Reading a nanobody interface on single-stranded DNA-binding protein

The surface this nanobody covers on its target, single-stranded DNA-binding protein, is made of a short helix, a strand near the end of the chain and some neighbouring loops. Every structure and outcome here comes from prediction, and none from measurement.

The target sequence is: MNSSNQQQAENHHSPITTTLSGVITKSPSRIKGNTGRPMVKATILAESDKRSSYPLTVVGFDIMALELMAHLRGERLTVTGRMEWNGGYSIVADQIVSV

The starting nanobody is: DVQLVESGGGLVQAGGSLRLSCAASGFTFSRYNMYWGRQAPGKGREWVSGINFRGDKKYYADSVKGRFTISRDNAKNTLYLQMNNLKPEDTALYYCARSDRYNSRKFYWGQGTQVTVSS

Folding the sequences together gives this model.
Amino acid sequence: MNSSNQQQAENHHSPITTTLSGVITKSPSRIKGNTGRPMVKATILAESDKRSSYPLTVVGFDIMALELMAHLRGERLTVTGRMEWNGGYSIVADQIVSV
Amino acid sequence: DVQLVESGGGLVQAGGSLRLSCAASGFTFSRYNMYWGRQAPGKGREWVSGINFRGDKKYYADSVKGRFTISRDNAKNTLYLQMNNLKPEDTALYYCARSDRYNSRKFYWGQGTQVTVSS
């Protein structure tokens, strides 16, 4: 049964999908938006081969909010999602992989 | 060896209530977020609700908010969904799901329990 991959098939947003890795430096916290949609943000120190590591906001909606909230400062994540501008750049997660 | 067995589905009139249960085994239940999903005939599977491992953070789809309540009993390894004020559009096969520890796109699903709401 292929139902375990339904989330991946439903994630057809932007052609710009990015995968970034880093250690959580600010623990996940809930954000109450105007829409009432569940939303959580965290900050990772994103790793790069081309530049110094940099802080990057990771945003999770709905079930991704619950999944993101399960991680703590100091954990290393690999995040796949789309980059967004909301007064600064962030990655809207559609997959989180931890070690 | 992850096993999730849903129960409590059935036929109910619109406005009625049902309580679904999901018996979990093969893993340390209290360490995992748990979810309910559903699939109506001819439609794709959709998320209904979720609850974190401690039980103190809960999420609901807009279509069920205020009518459904998710809960868990970590001592009994059981997940629950209390469904009140049921509507015909709630008719679906309801599945319990556990997230994968390492990959947020991977879930372990039960076989489902049918809920049918007559008008």
């Amino acid at each position: 049964m292929n139902s375990s991959n339904q989330q991946q098939a439903e994630n057809h947003h932007s052609p710009i999908t990015t995968t970034l890795s880093g250690v959580i430096t600010k623990s996940p916290s809930r954000i109450k938006g105007n829409t009432g949609r569940p939303m959580v943000k965290a900050t990772i120190l994103a790793e790069s081969d081309k530049r110094s590591s940099y802080p990057l906001t990771v945003v999770g909606f709905d079930i991704m909010a619950l999944e993101l909230m399960a991680h703590l400062r100091g954990e290393r994540l690999t995040v796949t999602g789309r980059m967004e501008w909301n007064g600064g750049y962030s990655i809207v997660a559609d997959q989180i992989v931890s070690v | 060896d992850v096993q999730l067995v849903e129960s409590g589905g059935g036929l109910v009139q619109a406005g009625g209530s049902l309580r679904l249960s999901c018996a979990a085994s093969g893993f340390t239940f209290s360490r995992y977020n748990m979810y309910w999903g559903r699939q109506a005939p001819g439609k794709g599977r959709e998320w209904v609700s979720g609850i974190n491992f401690r039980g103190d953070k809960k999420y609901y789809a807009d279509s069920v908010k205020g009518r459904f309540t998710i809960s868990r009993d970590n001592a009994k390894n059981t997940l629950y969904l209390q469904m009140n004020n049921l509507k015909p559009e709630d008719t679906a096969l309801y599945y319990c799901a556990r997230s994968d520890r390492y990959n947020s796109r991977k879930f372990y699903w039960g076989q489902g329990t049918q809920v049918t709401v007559s008008s």

Residues are numbered sequentially along each chain, not by an antibody scheme. The target's helix presents I63, M64, L66 and E67, and its strand runs through D94 to S98. At the start, the binder's N33, Y35 and S99 hydrogen-bond to target E67, its framework W47 rests on target I63, and its CDR3 loop lies along the strand. Each candidate is made from the running best, initially the starting nanobody, and compared with it.

What happens with S104L, in CDR3? The candidate ranks far lower. The serine fits against the target's M64, E67 and I96 and hydrogen-bonds to the I96 backbone, whereas the leucine variant has no reliable predicted pose. Leucine is bulkier and lacks a hydroxyl, so it probably does not suit this junction of helix and strand.

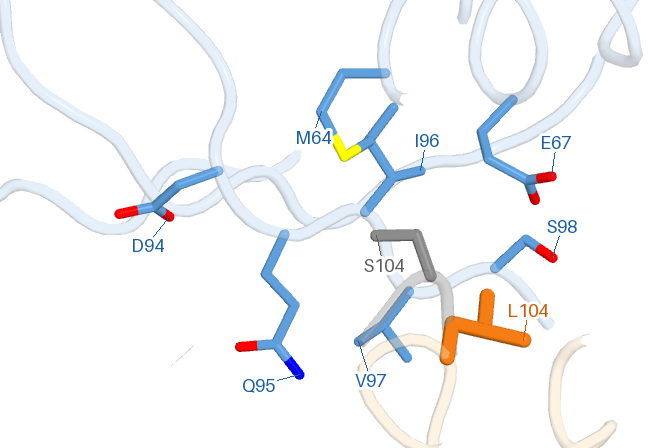
S104L is laid onto the earlier pose, with the old side chain gray, the new one orange, and target residues including M64, E67 and I96 blue. In every panel, a dashed line is a polar contact in that particular model; some don't hold up in repeat predictions, and the text doesn't count them.

How does Y35F+Y102F fare? It ranks far lower. In CDR1, Y35 lies against target I63, L66 and E67 and hydrogen-bonds to E67, while Y102 in CDR3 pairs its backbone with that of target S98. With both hydroxyls gone, the complex cannot be modelled with confidence. Phenylalanine can still make backbone bonds, which makes position 35 the likelier cause, though the pair does not isolate it.

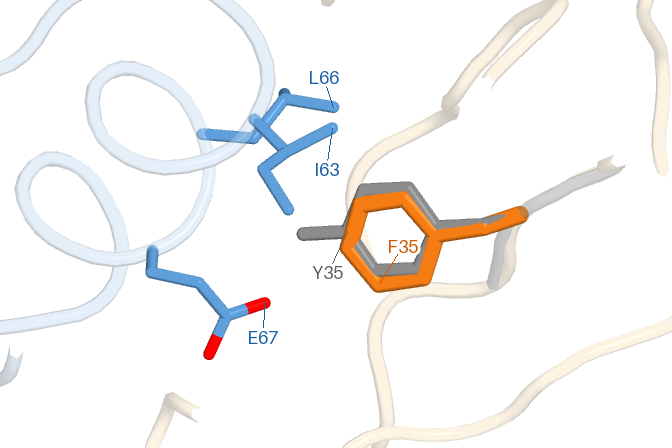
Y35F is laid onto the earlier pose beside target I63, L66 and E67.

Where does K106S land? Far lower than the running best. This CDR3 lysine has no steady contact with the target, yet the serine variant finds no convincing placement. The contacts do not explain the result.

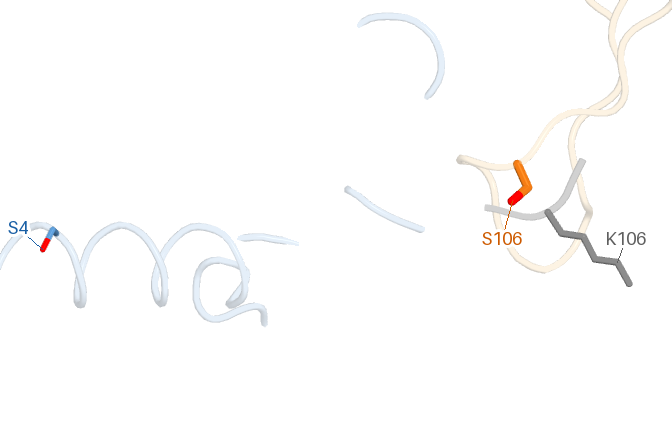
K106S is shown with target S4.

What about K58T+R105K? This pair ranks higher and becomes the running best. In CDR2, K58 has no lasting contact, while threonine brushes target P38 and L66. In CDR3, R105 hydrogen-bonds to the backbone of target D94 and leans on Q95; lysine gives up that bond but lies against both residues. Either substitution could be responsible, and these modest changes offer no clear reason for the gain.

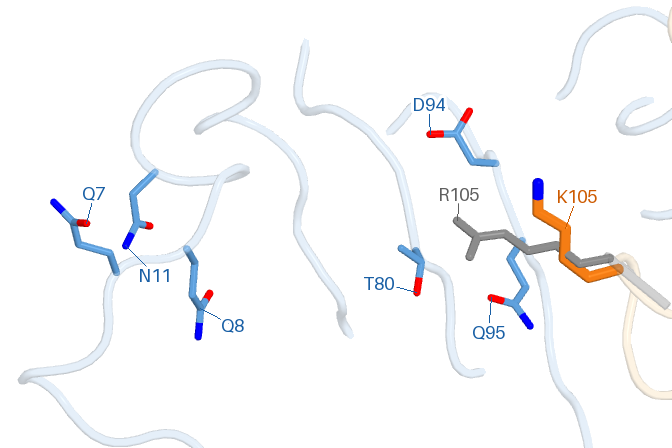
R105K is shown with target residues including D94 and Q95.

What does I51P do in CDR2? It sends the candidate far lower in rank. The isoleucine only grazes target L66, but with proline no dependable pose emerges. Proline restricts the backbone and removes an amide hydrogen, so the damage may be to the nanobody's own structure at the base of the loop.

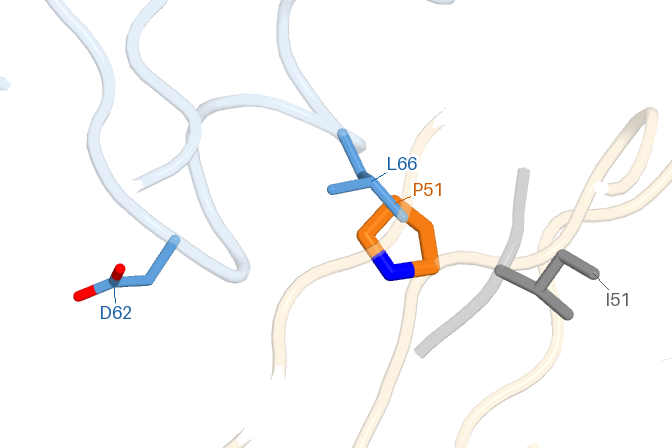
I51P is laid onto the earlier pose near target D62 and L66.

How does Y59R, also in CDR2, compare? It ranks far lower. The tyrosine covers target P38, D62 and I63, and the arginine variant has no trustworthy placement. Although arginine might seem a partner for the acidic D62, this partly nonpolar patch appears to prefer a broad, uncharged ring.

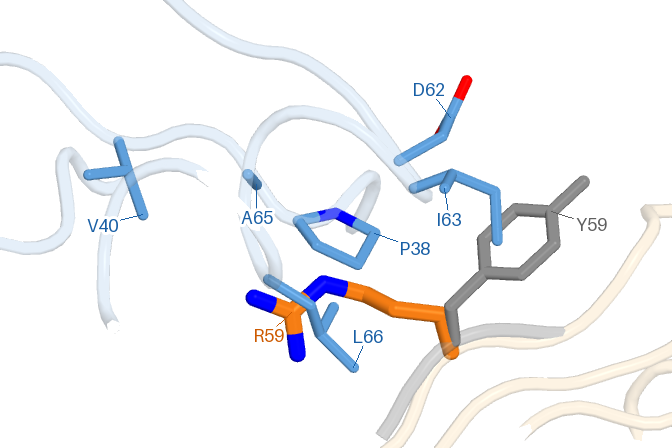
Y59R is laid onto the earlier pose among target residues including P38, D62 and I63.

What follows from T58V+R101Q? The result ranks far lower. Binder T58 lightly touches target P38 and L66, and R101 in CDR3 skims target H71 and S98. Removing a hydroxyl from one and a charge from the other leaves the pose uncertain. Such faint contacts do not account for so large a fall.

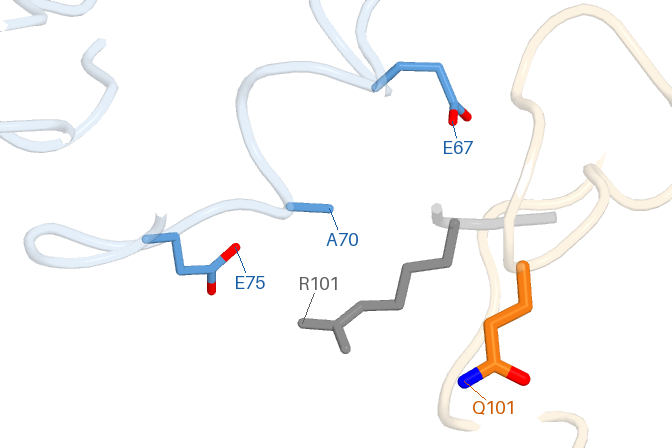
R101Q is laid onto the earlier pose near target E67, A70 and E75.

How does N33M+K105Q turn out? It too ranks far lower, with no settled pose. N33 in CDR1 hydrogen-bonds to target E67 and the backbone of L66, a job that methionine's side chain cannot take over. That is a plausible cause, but binder K105, resting on target D94 and Q95, loses its charge at the same time.

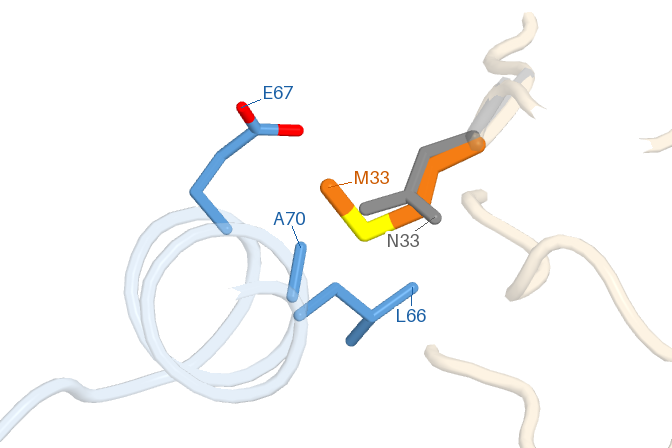
N33M is laid onto the earlier pose beside target L66, E67 and A70.

What is the effect of F53L+K105D? The rank is far lower, and the nanobody is no longer placed reliably. F53 in CDR2 has no steady target contact in the running best, while K105 lies on target D94 and Q95. An aspartate there would bring negative charge close to D94, so repulsion is a reasonable guess, although F53L may contribute.

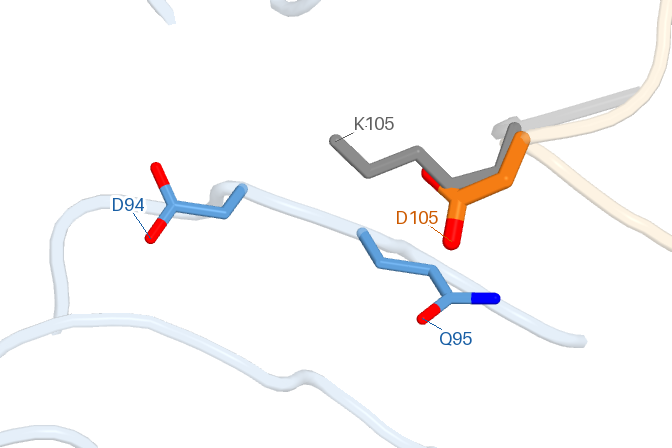
K105D is laid onto the earlier pose next to target D94 and Q95.

Where does Y102I+N103Y, in CDR3, rank? Far lower. Binder Y102 bonds backbone to backbone with target S98, and N103 hydrogen-bonds to target Q95; the variant yields no credible complex. A branched residue followed by a large ring may disturb the loop's alignment with the strand, but their effects cannot be separated.

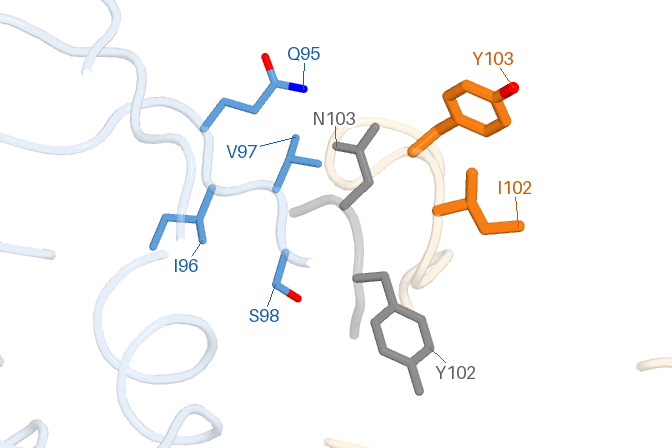
Y102I+N103Y is laid onto the earlier pose along target Q95, I96, V97 and S98.

What comes of Y35Q+N52F? This candidate ranks far lower, and its pose is unresolved. Binder Y35 both covers target I63 and L66 and hydrogen-bonds to E67, and glutamine could offer a hydrogen bond but no ring. N52 in CDR2 only grazes target L66, and phenylalanine adds considerable bulk there. Either substitution might upset the fit against the helix.

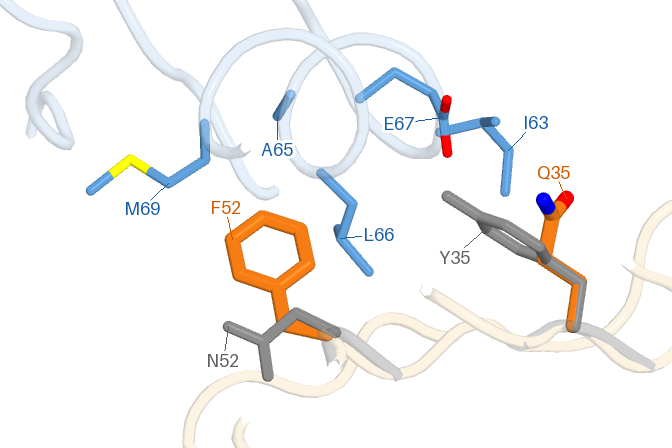
Y35Q+N52F is laid onto the earlier pose with target residues including I63, L66 and E67.

How does K57S, in CDR2, perform? It ranks higher and is carried forward. The lysine holds a positive charge close to the target's R30, which is also positive. Serine touches target R30 and L66 only lightly, and the binder's neighbouring D56 now forms a salt bridge with R30. Exchanging repulsion for attraction probably explains the gain.

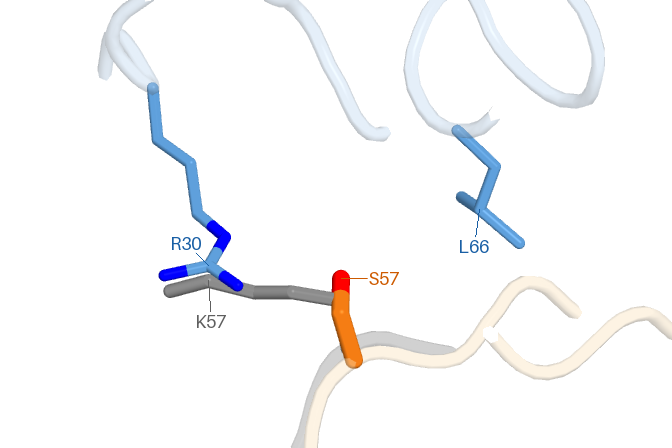
K57S is shown with target R30 and L66.

What happens with Y59L+K105T? The pair ranks lower. Leucine keeps the tyrosine's contact with target D62 and I63 but trades P38 for L66, while threonine lies on target Q95 as lysine does. Binder D56 loses its salt bridge to target R30, though binder S57 and S99 gain hydrogen bonds to target R30 and E67, respectively. The smaller side chains may cover their patches less well, but neither can be singled out.

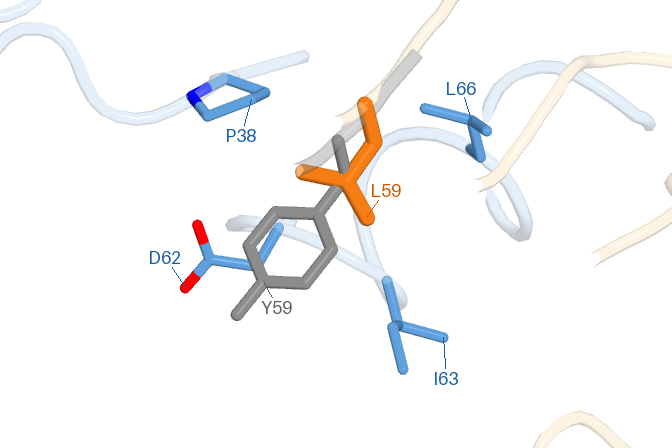
Y59L is shown with target P38, D62, I63 and L66.

How does Y35F+S57E fare? It ranks far lower. F35 sits against target I63, L66 and E67 but cannot make the tyrosine's hydrogen bond to E67. E57 rests on target M69 instead of skimming R30 and L66, and binder D56 loses its salt bridge. Every candidate so far that lacks Y35 has fallen sharply, which suggests that the tyrosine matters, although each also carries another substitution.

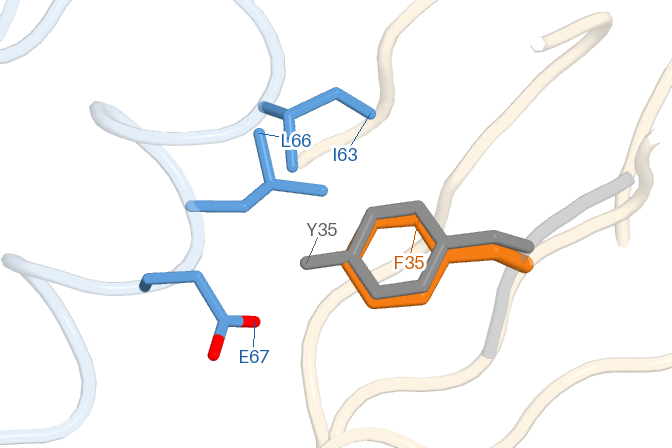
Y35F is shown against target I63, L66 and E67.

What does K105G do alone? Glycine ranks lower. The lysine lies against target Q95, which glycine hardly reaches. Binder D56 again loses its salt bridge as binder S57 and S99 gain hydrogen bonds to target R30 and E67. A side chain at 105 seems useful, perhaps for covering the strand, perhaps because glycine loosens the loop.

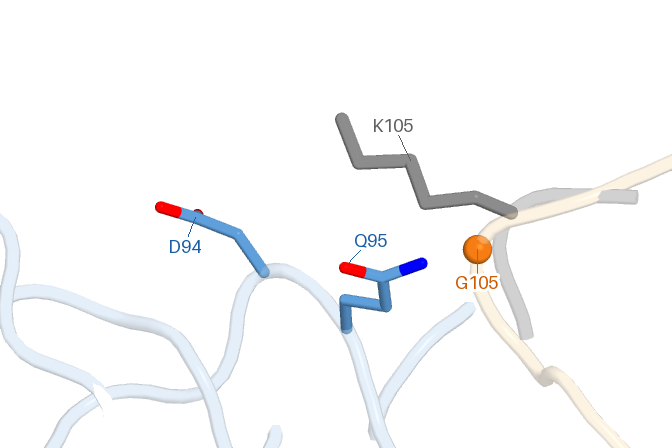
K105G is shown with target D94 and Q95.

Where does N52E+S57L land? It ranks far higher and becomes the running best. The old asparagine and serine each merely brush target R30 and L66. Now E52 lies on target M69, and L57 nestles among target R30, P38, A65 and L66, a largely nonpolar site suited to leucine. More of CDR2 engages as well: F53 meets target A70, R54 hydrogen-bonds to the backbone of target M69, and D56 swaps its salt bridge for a backbone hydrogen bond to target R30. This broader fit probably drives the gain, which belongs to the pair together.

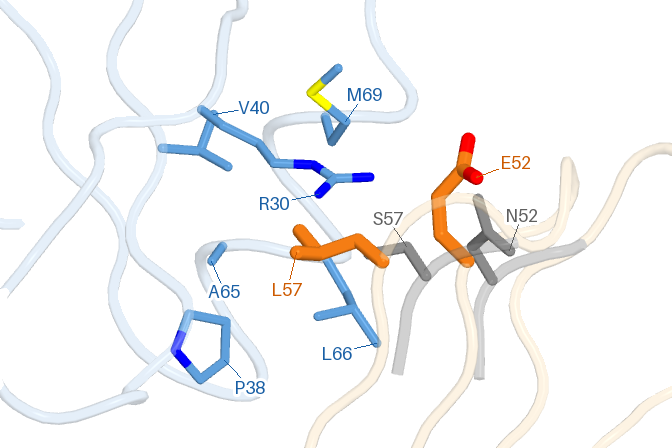
N52E+S57L is shown with target residues including R30, P38, A65, L66 and M69.

What about F53W+L57Q? This candidate ranks lower. Tryptophan loses the phenylalanine's contact with target A70, and glutamine keeps target P38 and L66 but not R30 or A65. The hydrogen bonds from binder R54 and D56 disappear, while binder E52 gains a salt bridge to target R30. That charge pair apparently does not make up for a looser CDR2, whichever substitution causes it.

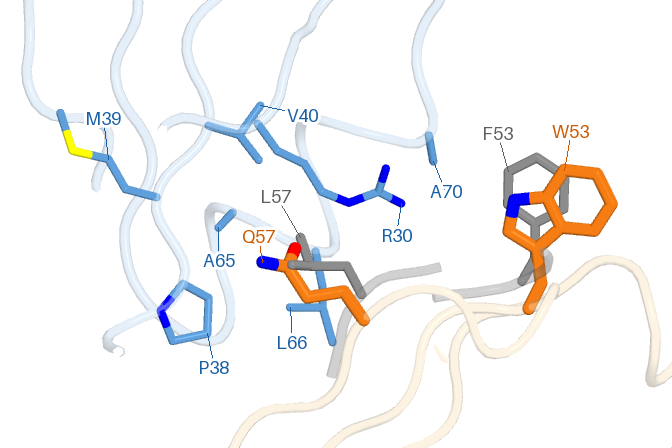
F53W+L57Q is shown with target residues including R30, P38, A65, L66 and A70.

The best design overall carries N52E+K57L+K58T+R105K. It ranks far higher than the starting nanobody, and its interface is predicted with confidence.

Its sequence is: DVQLVESGGGLVQAGGSLRLSCAASGFTFSRYNMYWGRQAPGKGREWVSGIEFRGDLTYYADSVKGRFTISRDNAKNTLYLQMNNLKPEDTALYYCARSDRYNSKKFYWGQGTQVTVSS

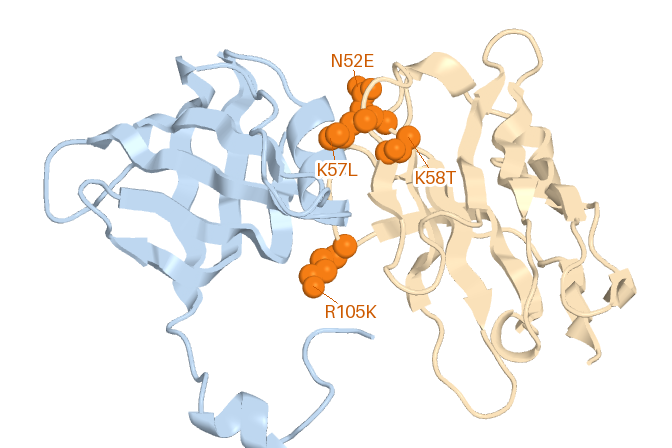
The whole final complex is shown with the target pale blue, the binder pale orange and the side chains that differ from the start as orange spheres.

On the target's helix, the predictions favor a binder that covers I63 and L66 while offering hydrogen bonds to E67. Binder Y35 does both, supported by the small polar N33 and S99 and the aromatic W47 and Y59. Along the target's strand, they favor a CDR3 that pairs its backbone through Y102 and S104, keeps position 104 small and polar, and meets target Q95 with a hydrogen-bonding N103 and a long side chain such as lysine at 105. In CDR2, they favor leucine at 57 together with glutamate at 52, an arrangement in which F53, R54 and D56 also reach the target.

The predictions argue against lysine at binder position 57 beside target R30, and against leucine at 104, arginine at 59 and glycine at 105. Less directly, since the evidence comes from paired substitutions, they argue against replacing binder N33 or Y35. Even positions with little or no target contact call for care, as I51P and K106S show, and a close fit across the loop appears to count for more than a salt bridge to target R30.